# Reshaping a nanobody against a sea cucumber SRCR protein

Our target is an SRCR domain-containing protein from the sea cucumber Holothuria leucospilota, possibly just one domain of it.

Target sequence: MLSRYTGDGIQGIRIADGLSNSSGRVEVLVFGEWGTLCDDSWDLLDAMVVCKQLGYQTALTGPREAYFGRGTGLIWMDNVQCRGNEVSLSECSQPPLGEHDCDHSKDAGVVCGGKNIHPRLAESNRNYRYFGNLDIKV

The site is a patch of loops and short strands, offering aromatic side chains, exposed backbone and some acidic groups. We approach it with a nanobody, numbered sequentially rather than by an antibody scheme.

Starting binder: QVQLQESGGGLVQPGGSLRLSCIASGRTSSIFQMGWFRQVPGKERTFVSGIRWSDGSTYYVNSVKGRFTISRDRAKNTVYLQMNSLKPEDTAVYYCAAEALNSIKGYWGQGTQVTVSS

Nothing here is measured: every structure and effect on binding is a computed, presumably reasonable guess. Each round changes the best binder so far, which we call the reference.

## Round 1: F32N+Q33M+E99Q

In the binder's CDR1, F32 rests on target G9 and Q33 on target F31. In CDR3, E99 touches target G9, Q11 and F31, hydrogen-bonding to the F31 backbone.

The result is a tighter predicted binder, and becomes the reference. N32 only grazes target G9, but M33 spans G9 and F31, and Q99 bonds to the G9 backbone. A neutral amide and a greasy methionine may suit this patch, though we cannot divide the credit.

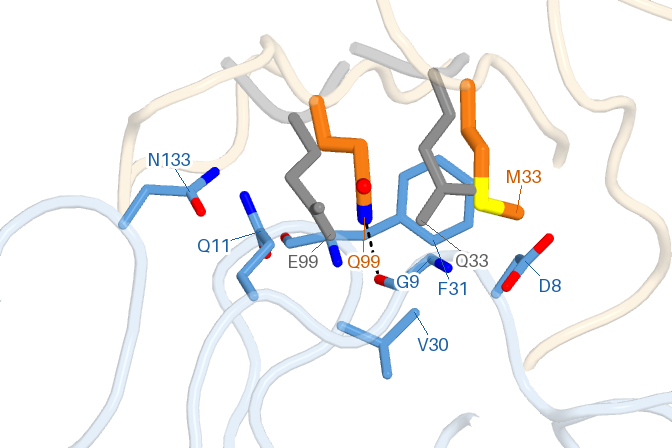
E99Q and Q33M near target G9, Q11 and F31, with old side chains gray, new ones orange and target residues blue. Each close-up shows one of several predicted models, with close polar atoms joined by dashes; some don't hold up in repeat predictions, and the text doesn't count them.

## Round 2: A100F+L101I+I104L

In CDR3, A100 brushes target Q11, L101 has no lasting partner, and I104 lies against target L29 and Y130.

These changes are expected to weaken the complex greatly. No reliable binding geometry emerges, so contacts cannot tell us why.

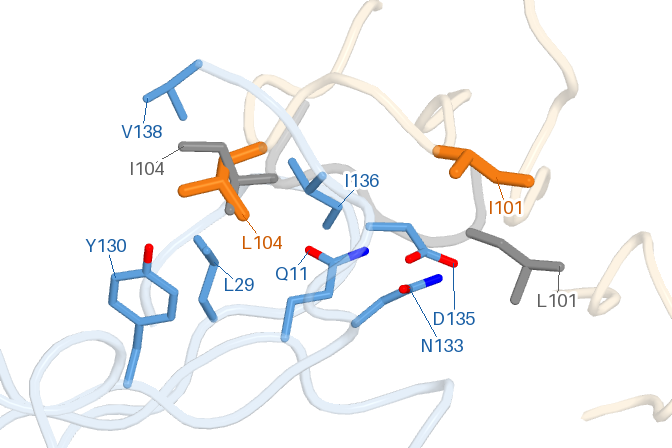
I104L and L101I near target Q11, L29 and Y130.

## Round 3: M33Q+G35M+R52E+Q99H

Binder M33 and Q99 sit against target G9 and F31, and binder G35 skims F31. In CDR2, R52 forms a salt bridge with target D8.

Predicted affinity is severely compromised, and the binder's placement is uncertain. Putting glutamate opposite an aspartate is one plausible culprit.

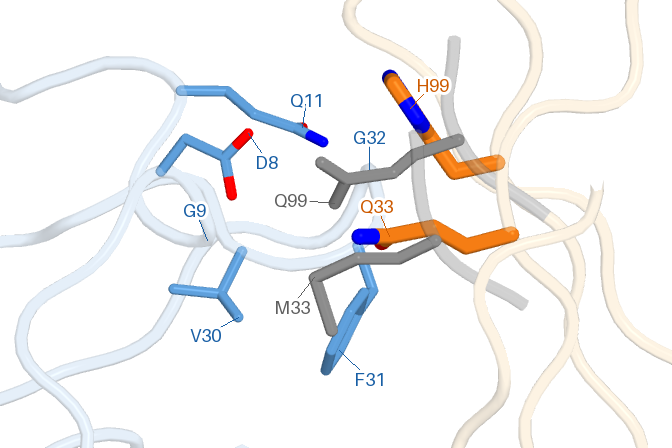
Q99H and M33Q near target D8, G9 and F31.

## Round 4: S54D+A100L+I104M+K105E

Binder S54, in CDR2, has no regular contact. A100 grazes target Q11, I104 meets target L29 and Y130, and K105 bonds to Q11 through its backbone.

Relative to the reference, this is a better predicted binder, so we carry it forward. M104 touches target L29 and W34, while the other positions behave as before. Flexible methionine may fit this hydrophobic spot well, but it does not arrive alone.

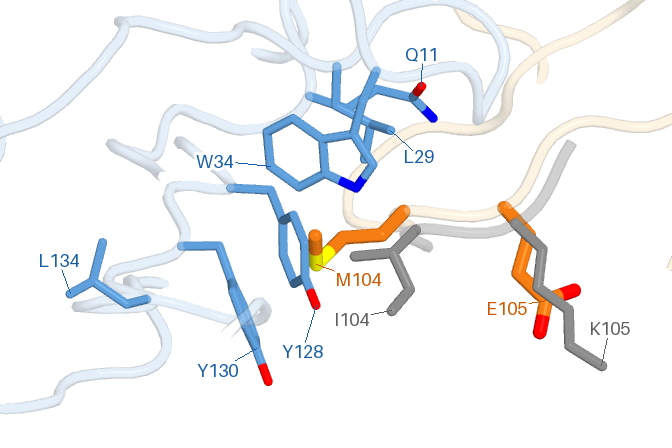
I104M and K105E near target Q11, L29, W34 and Y130.

## Round 5: M33E+T58S+M104I+E105K

Binder M33 covers target G9 and F31, and M104 covers target L29 and W34. Binder T58 has no steady partner, and E105's backbone bonds to target Q11.

The modelled interaction is far weaker, and the binder shifts. E33 bonds to target G9's backbone and still touches F31, while I104 loses W34. Reduced hydrophobic contact may outweigh the new bond.

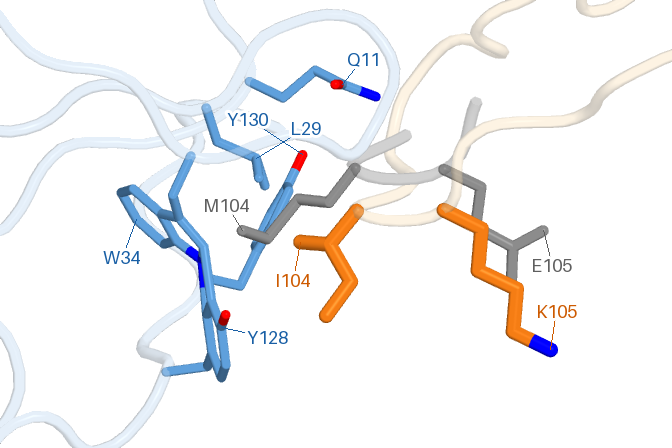
M104I and E105K near target Q11, L29 and W34.

## Round 6: T58S+Q99S+L101I+E105G

Binder T58 and L101 make no persistent contact. Q99 bonds to target G9's backbone, and E105's backbone to target Q11.

We get a much looser predicted binder, with no dependable placement. Serine may be too short to replace glutamine, and glycine may loosen the loop.

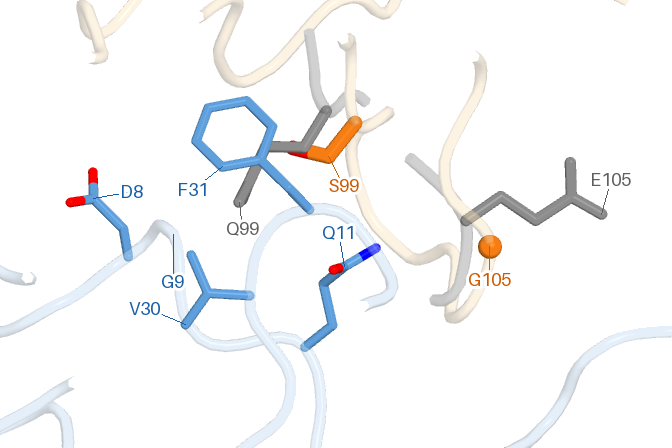
Q99S and E105G near target G9, Q11 and F31.

## Round 7: M33K+L101I+M104E

Binder M33 lies against target G9 and F31, and M104 against target L29 and W34. L101 remains unpartnered.

We expect these changes to weaken the complex sharply, and no convincing arrangement appears. Both methionines give way to charges, probably costly beside nonpolar surfaces.

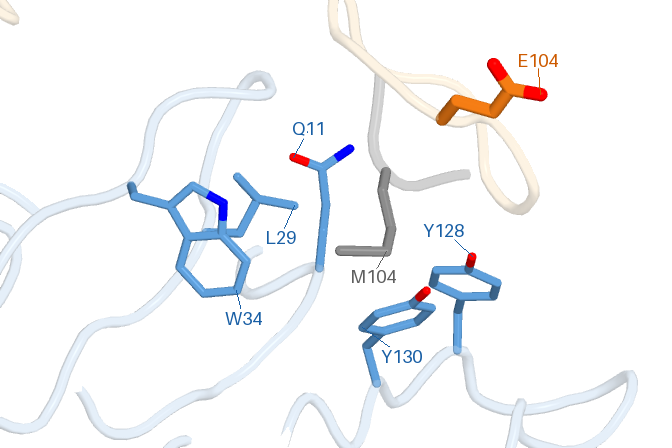
M104E, laid onto the reference's pose, near target L29 and W34.

## Round 8: M104F

Now we change only binder M104, the neighbour of target L29 and W34.

Predicted affinity is essentially unaltered, so the reference stays. F104 keeps target L29 and trades W34 for F131, while binder N62 loses target E99. This spot seems to accept more than one large hydrophobic side chain.

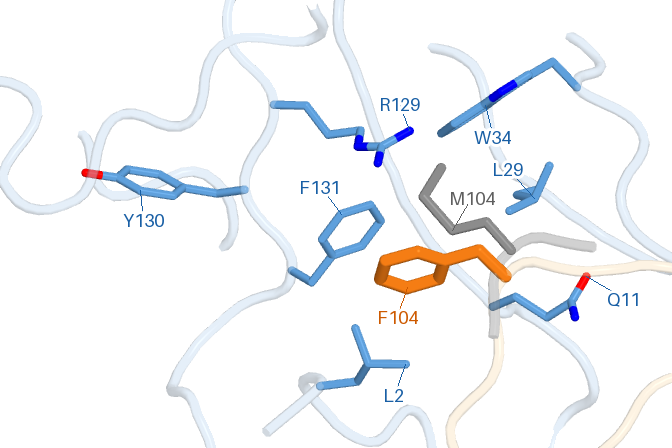
M104F near target L29, W34 and F131.

## Round 9: S103T

Binder S103 hydrogen-bonds to target Q11 through its backbone.

The change gives an equivalent predicted binder, and we keep serine. The bond survives, as a main-chain bond well might, and a new contact between binder L101 and target T6 brings no evident gain.

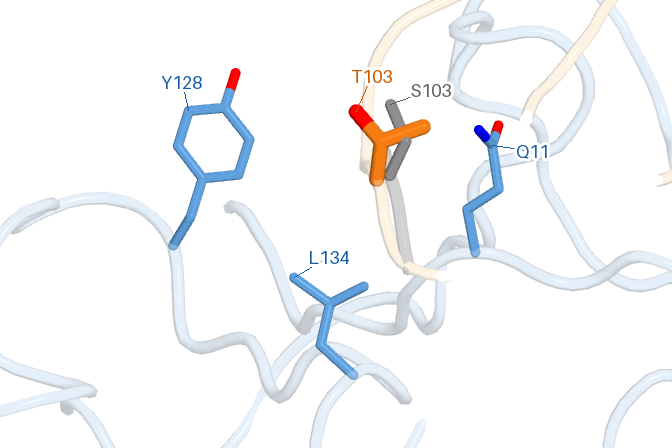
S103T near target Q11.

## Round 10: D55R+Y59E+L101Q

Binder D55 and L101 lack steady partners, while Y59, in CDR2, lies along target P96 and L97.

The modelled interaction is weaker than the reference's. E59 retains only target P96. Binder F47 leaves target F31 and W76 for L97. Binder V61 and N62 engage target E99, but K65 loses its salt bridge there. Removing the tyrosine ring may unsettle this flank.

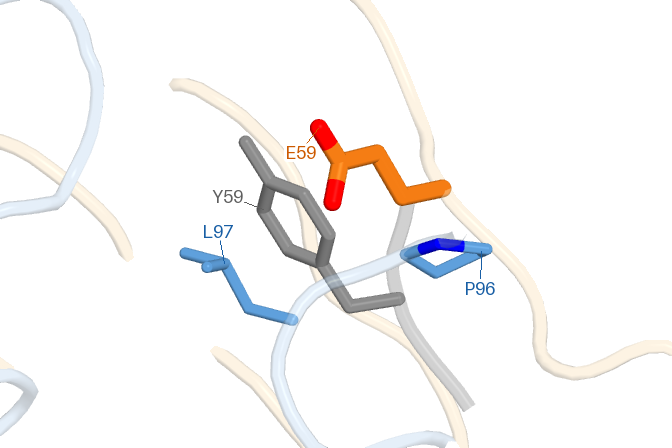
Y59E near target P96 and L97.

## Round 11: N32F+Q99A+M104I

Binder N32 skims target T6 and G9, Q99 bonds to the G9 backbone, and M104 meets target L29 and W34.

The resulting binder is predicted to be much looser. F32 reaches target Y5, G9 and Q11, I104 swaps W34 for Y130, and CDR3 gains target N133 and L134. But alanine cannot make glutamine's hydrogen bond, a loss the added contacts may not repay.

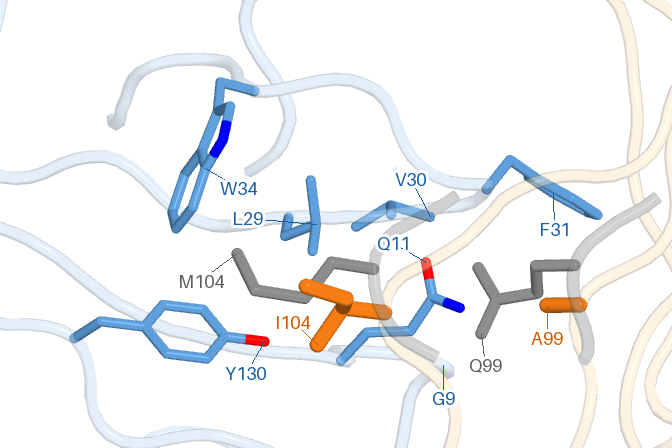
M104I and Q99A near target G9, L29, F31 and W34.

## Round 12: D55M+S103T+G106P

Binder D55 has no regular partner, S103's backbone bonds to target Q11, and G106, in CDR3, brushes target F31 and G32.

The complex is expected to weaken drastically, and its geometry is unresolved. S103T is tolerated alone, so suspicion falls on proline, which constrains the backbone.

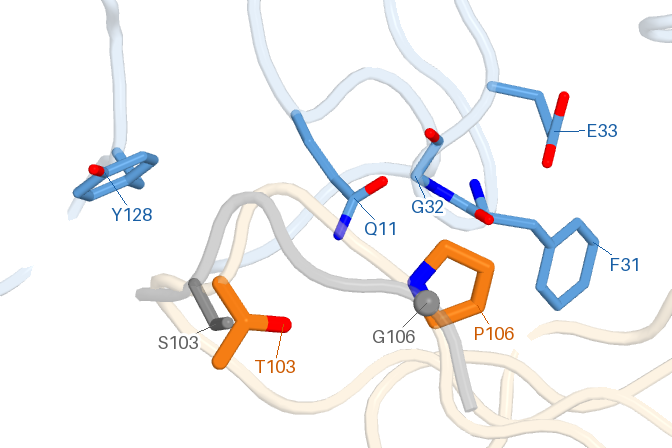
G106P and S103T, laid onto the reference's pose, near target Q11, F31 and G32.

## Round 13: L101T+M104F+G106N

Binder L101 has no stable contact, M104 touches target L29 and W34, and G106 skims target F31 and G32.

Predicted affinity is badly compromised. N106 bonds to target F31's backbone and Q99 to target Q11, but the binder moves: M33 loses target G9, Y59 loses P96, and K65 loses its salt bridge. Since M104F alone is neutral, asparagine may be crowding the interface.

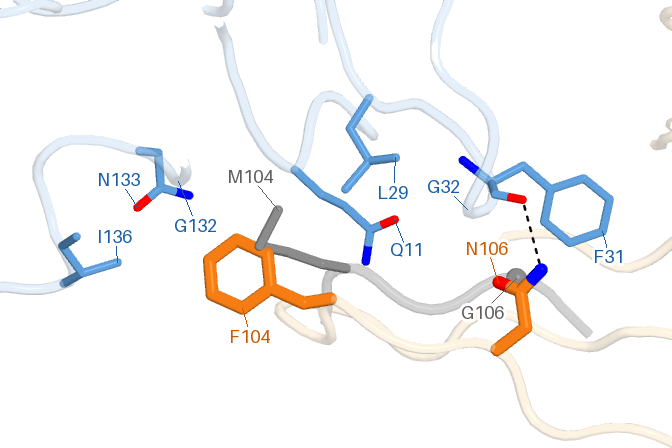
M104F and G106N near target L29, F31 and G32.

## Round 14: D54E

Binder D54 makes no sustained contact with the target.

Lengthening it gives a comparable predicted binder, and the reference stands. E54 finds no partner either, and binder N62's loss of target E99 apparently matters little.

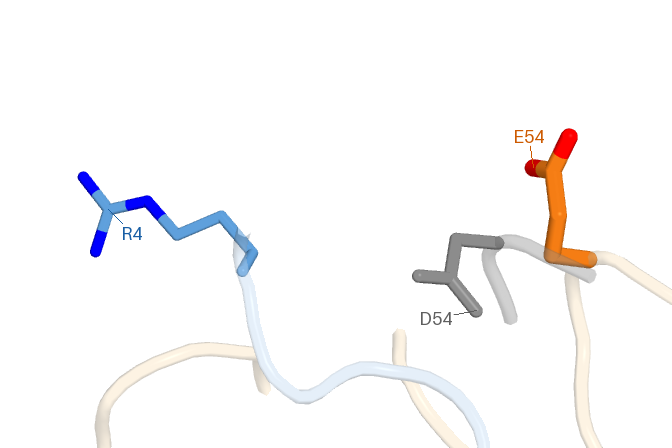
D54E near target R4.

## Round 15: G106A

Binder G106 makes only glancing contact with target F31 and G32.

With alanine, the modelled interaction is stronger, giving us a new reference. A106 nestles against target F31. In the framework, binder F37 gains target E33 and F47 gains target L74, while N62 loses target E99. The methyl probably fills a small gap, and may also steady the loop.

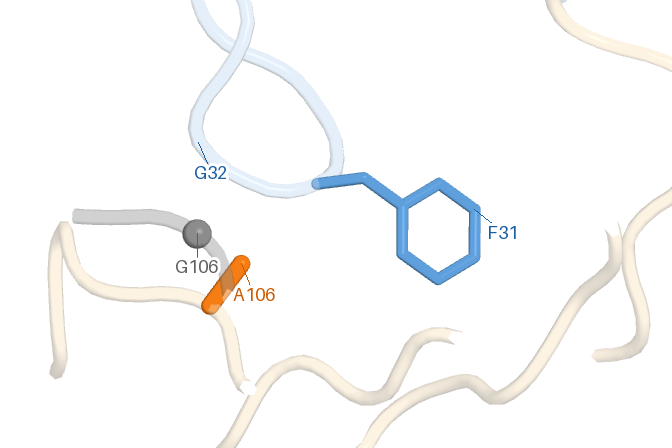
G106A near target F31 and G32.

## Round 16: Y59R+S103Y+A106V

Binder Y59 lies along target P96 and L97, S103's backbone bonds to target Q11, and A106 meets target F31.

This is a far looser predicted binder, with no trustworthy placement. Valine may overfill alanine's space, though either accompanying change could be responsible.

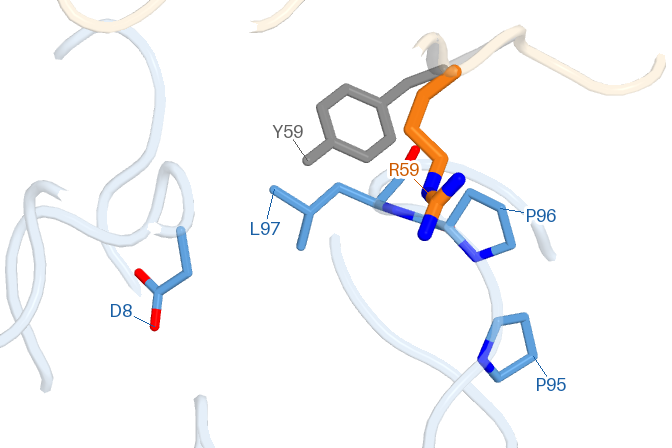
Y59R, laid onto the reference's pose, near target P96 and L97.

## Round 17: Q99I

Binder Q99 touches target G9, Q11 and F31, and bonds to the G9 backbone.

This single change is expected to weaken the complex greatly, leaving no credible pose. Branched, nonpolar isoleucine cannot supply that bond and may also fit poorly.

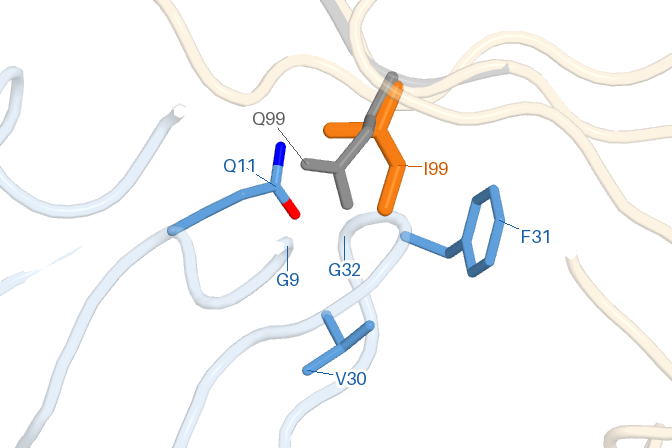
Q99I, laid onto the reference's pose, near target G9, Q11 and F31.

## The final design

The best design is round 15's, carrying F32N+Q33M+S54D+E99Q+A100L+I104M+K105E+G106A. It is predicted to bind far better than the start, with a confidently modelled interface.

Final binder: QVQLQESGGGLVQPGGSLRLSCIASGRTSSINMMGWFRQVPGKERTFVSGIRWDDGSTYYVNSVKGRFTISRDRAKNTVYLQMNSLKPEDTAVYYCAAQLLNSMEAYWGQGTQVTVSS

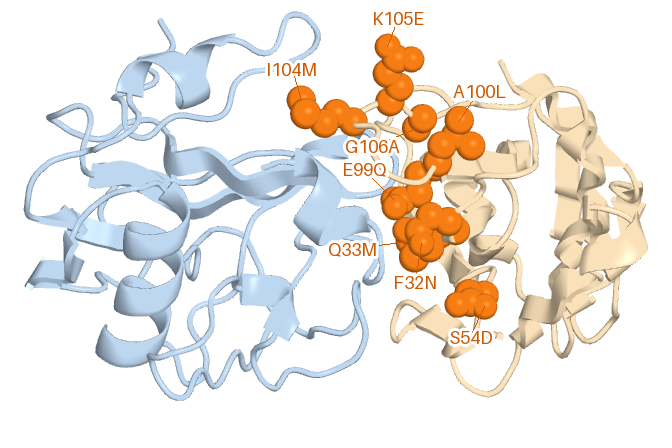
The final complex, with target pale blue, binder pale orange and side chains differing from the start as orange spheres.

## What this target wants

The predictions favor surrounding target F31 with binder M33, F37, F47, A97, Q99 and A106. Single changes give the clearest lessons: glutamine beats isoleucine at binder position 99, where it bonds to target G9's backbone, and alanine beats glycine at 106. At 104, methionine or phenylalanine serves against target L29.

The favored design also keeps the backbone of binder 103 and 105 bonded to target Q11, binder R52 beside target D8, Y59 along target P96 and L97, and K65 paired with target E99.

More tentatively, because these changes come in groups, the predictions disfavor charges at binder positions 33, 59 and 104, an acid at 52, short side chains at 99, and anything larger than alanine at 106.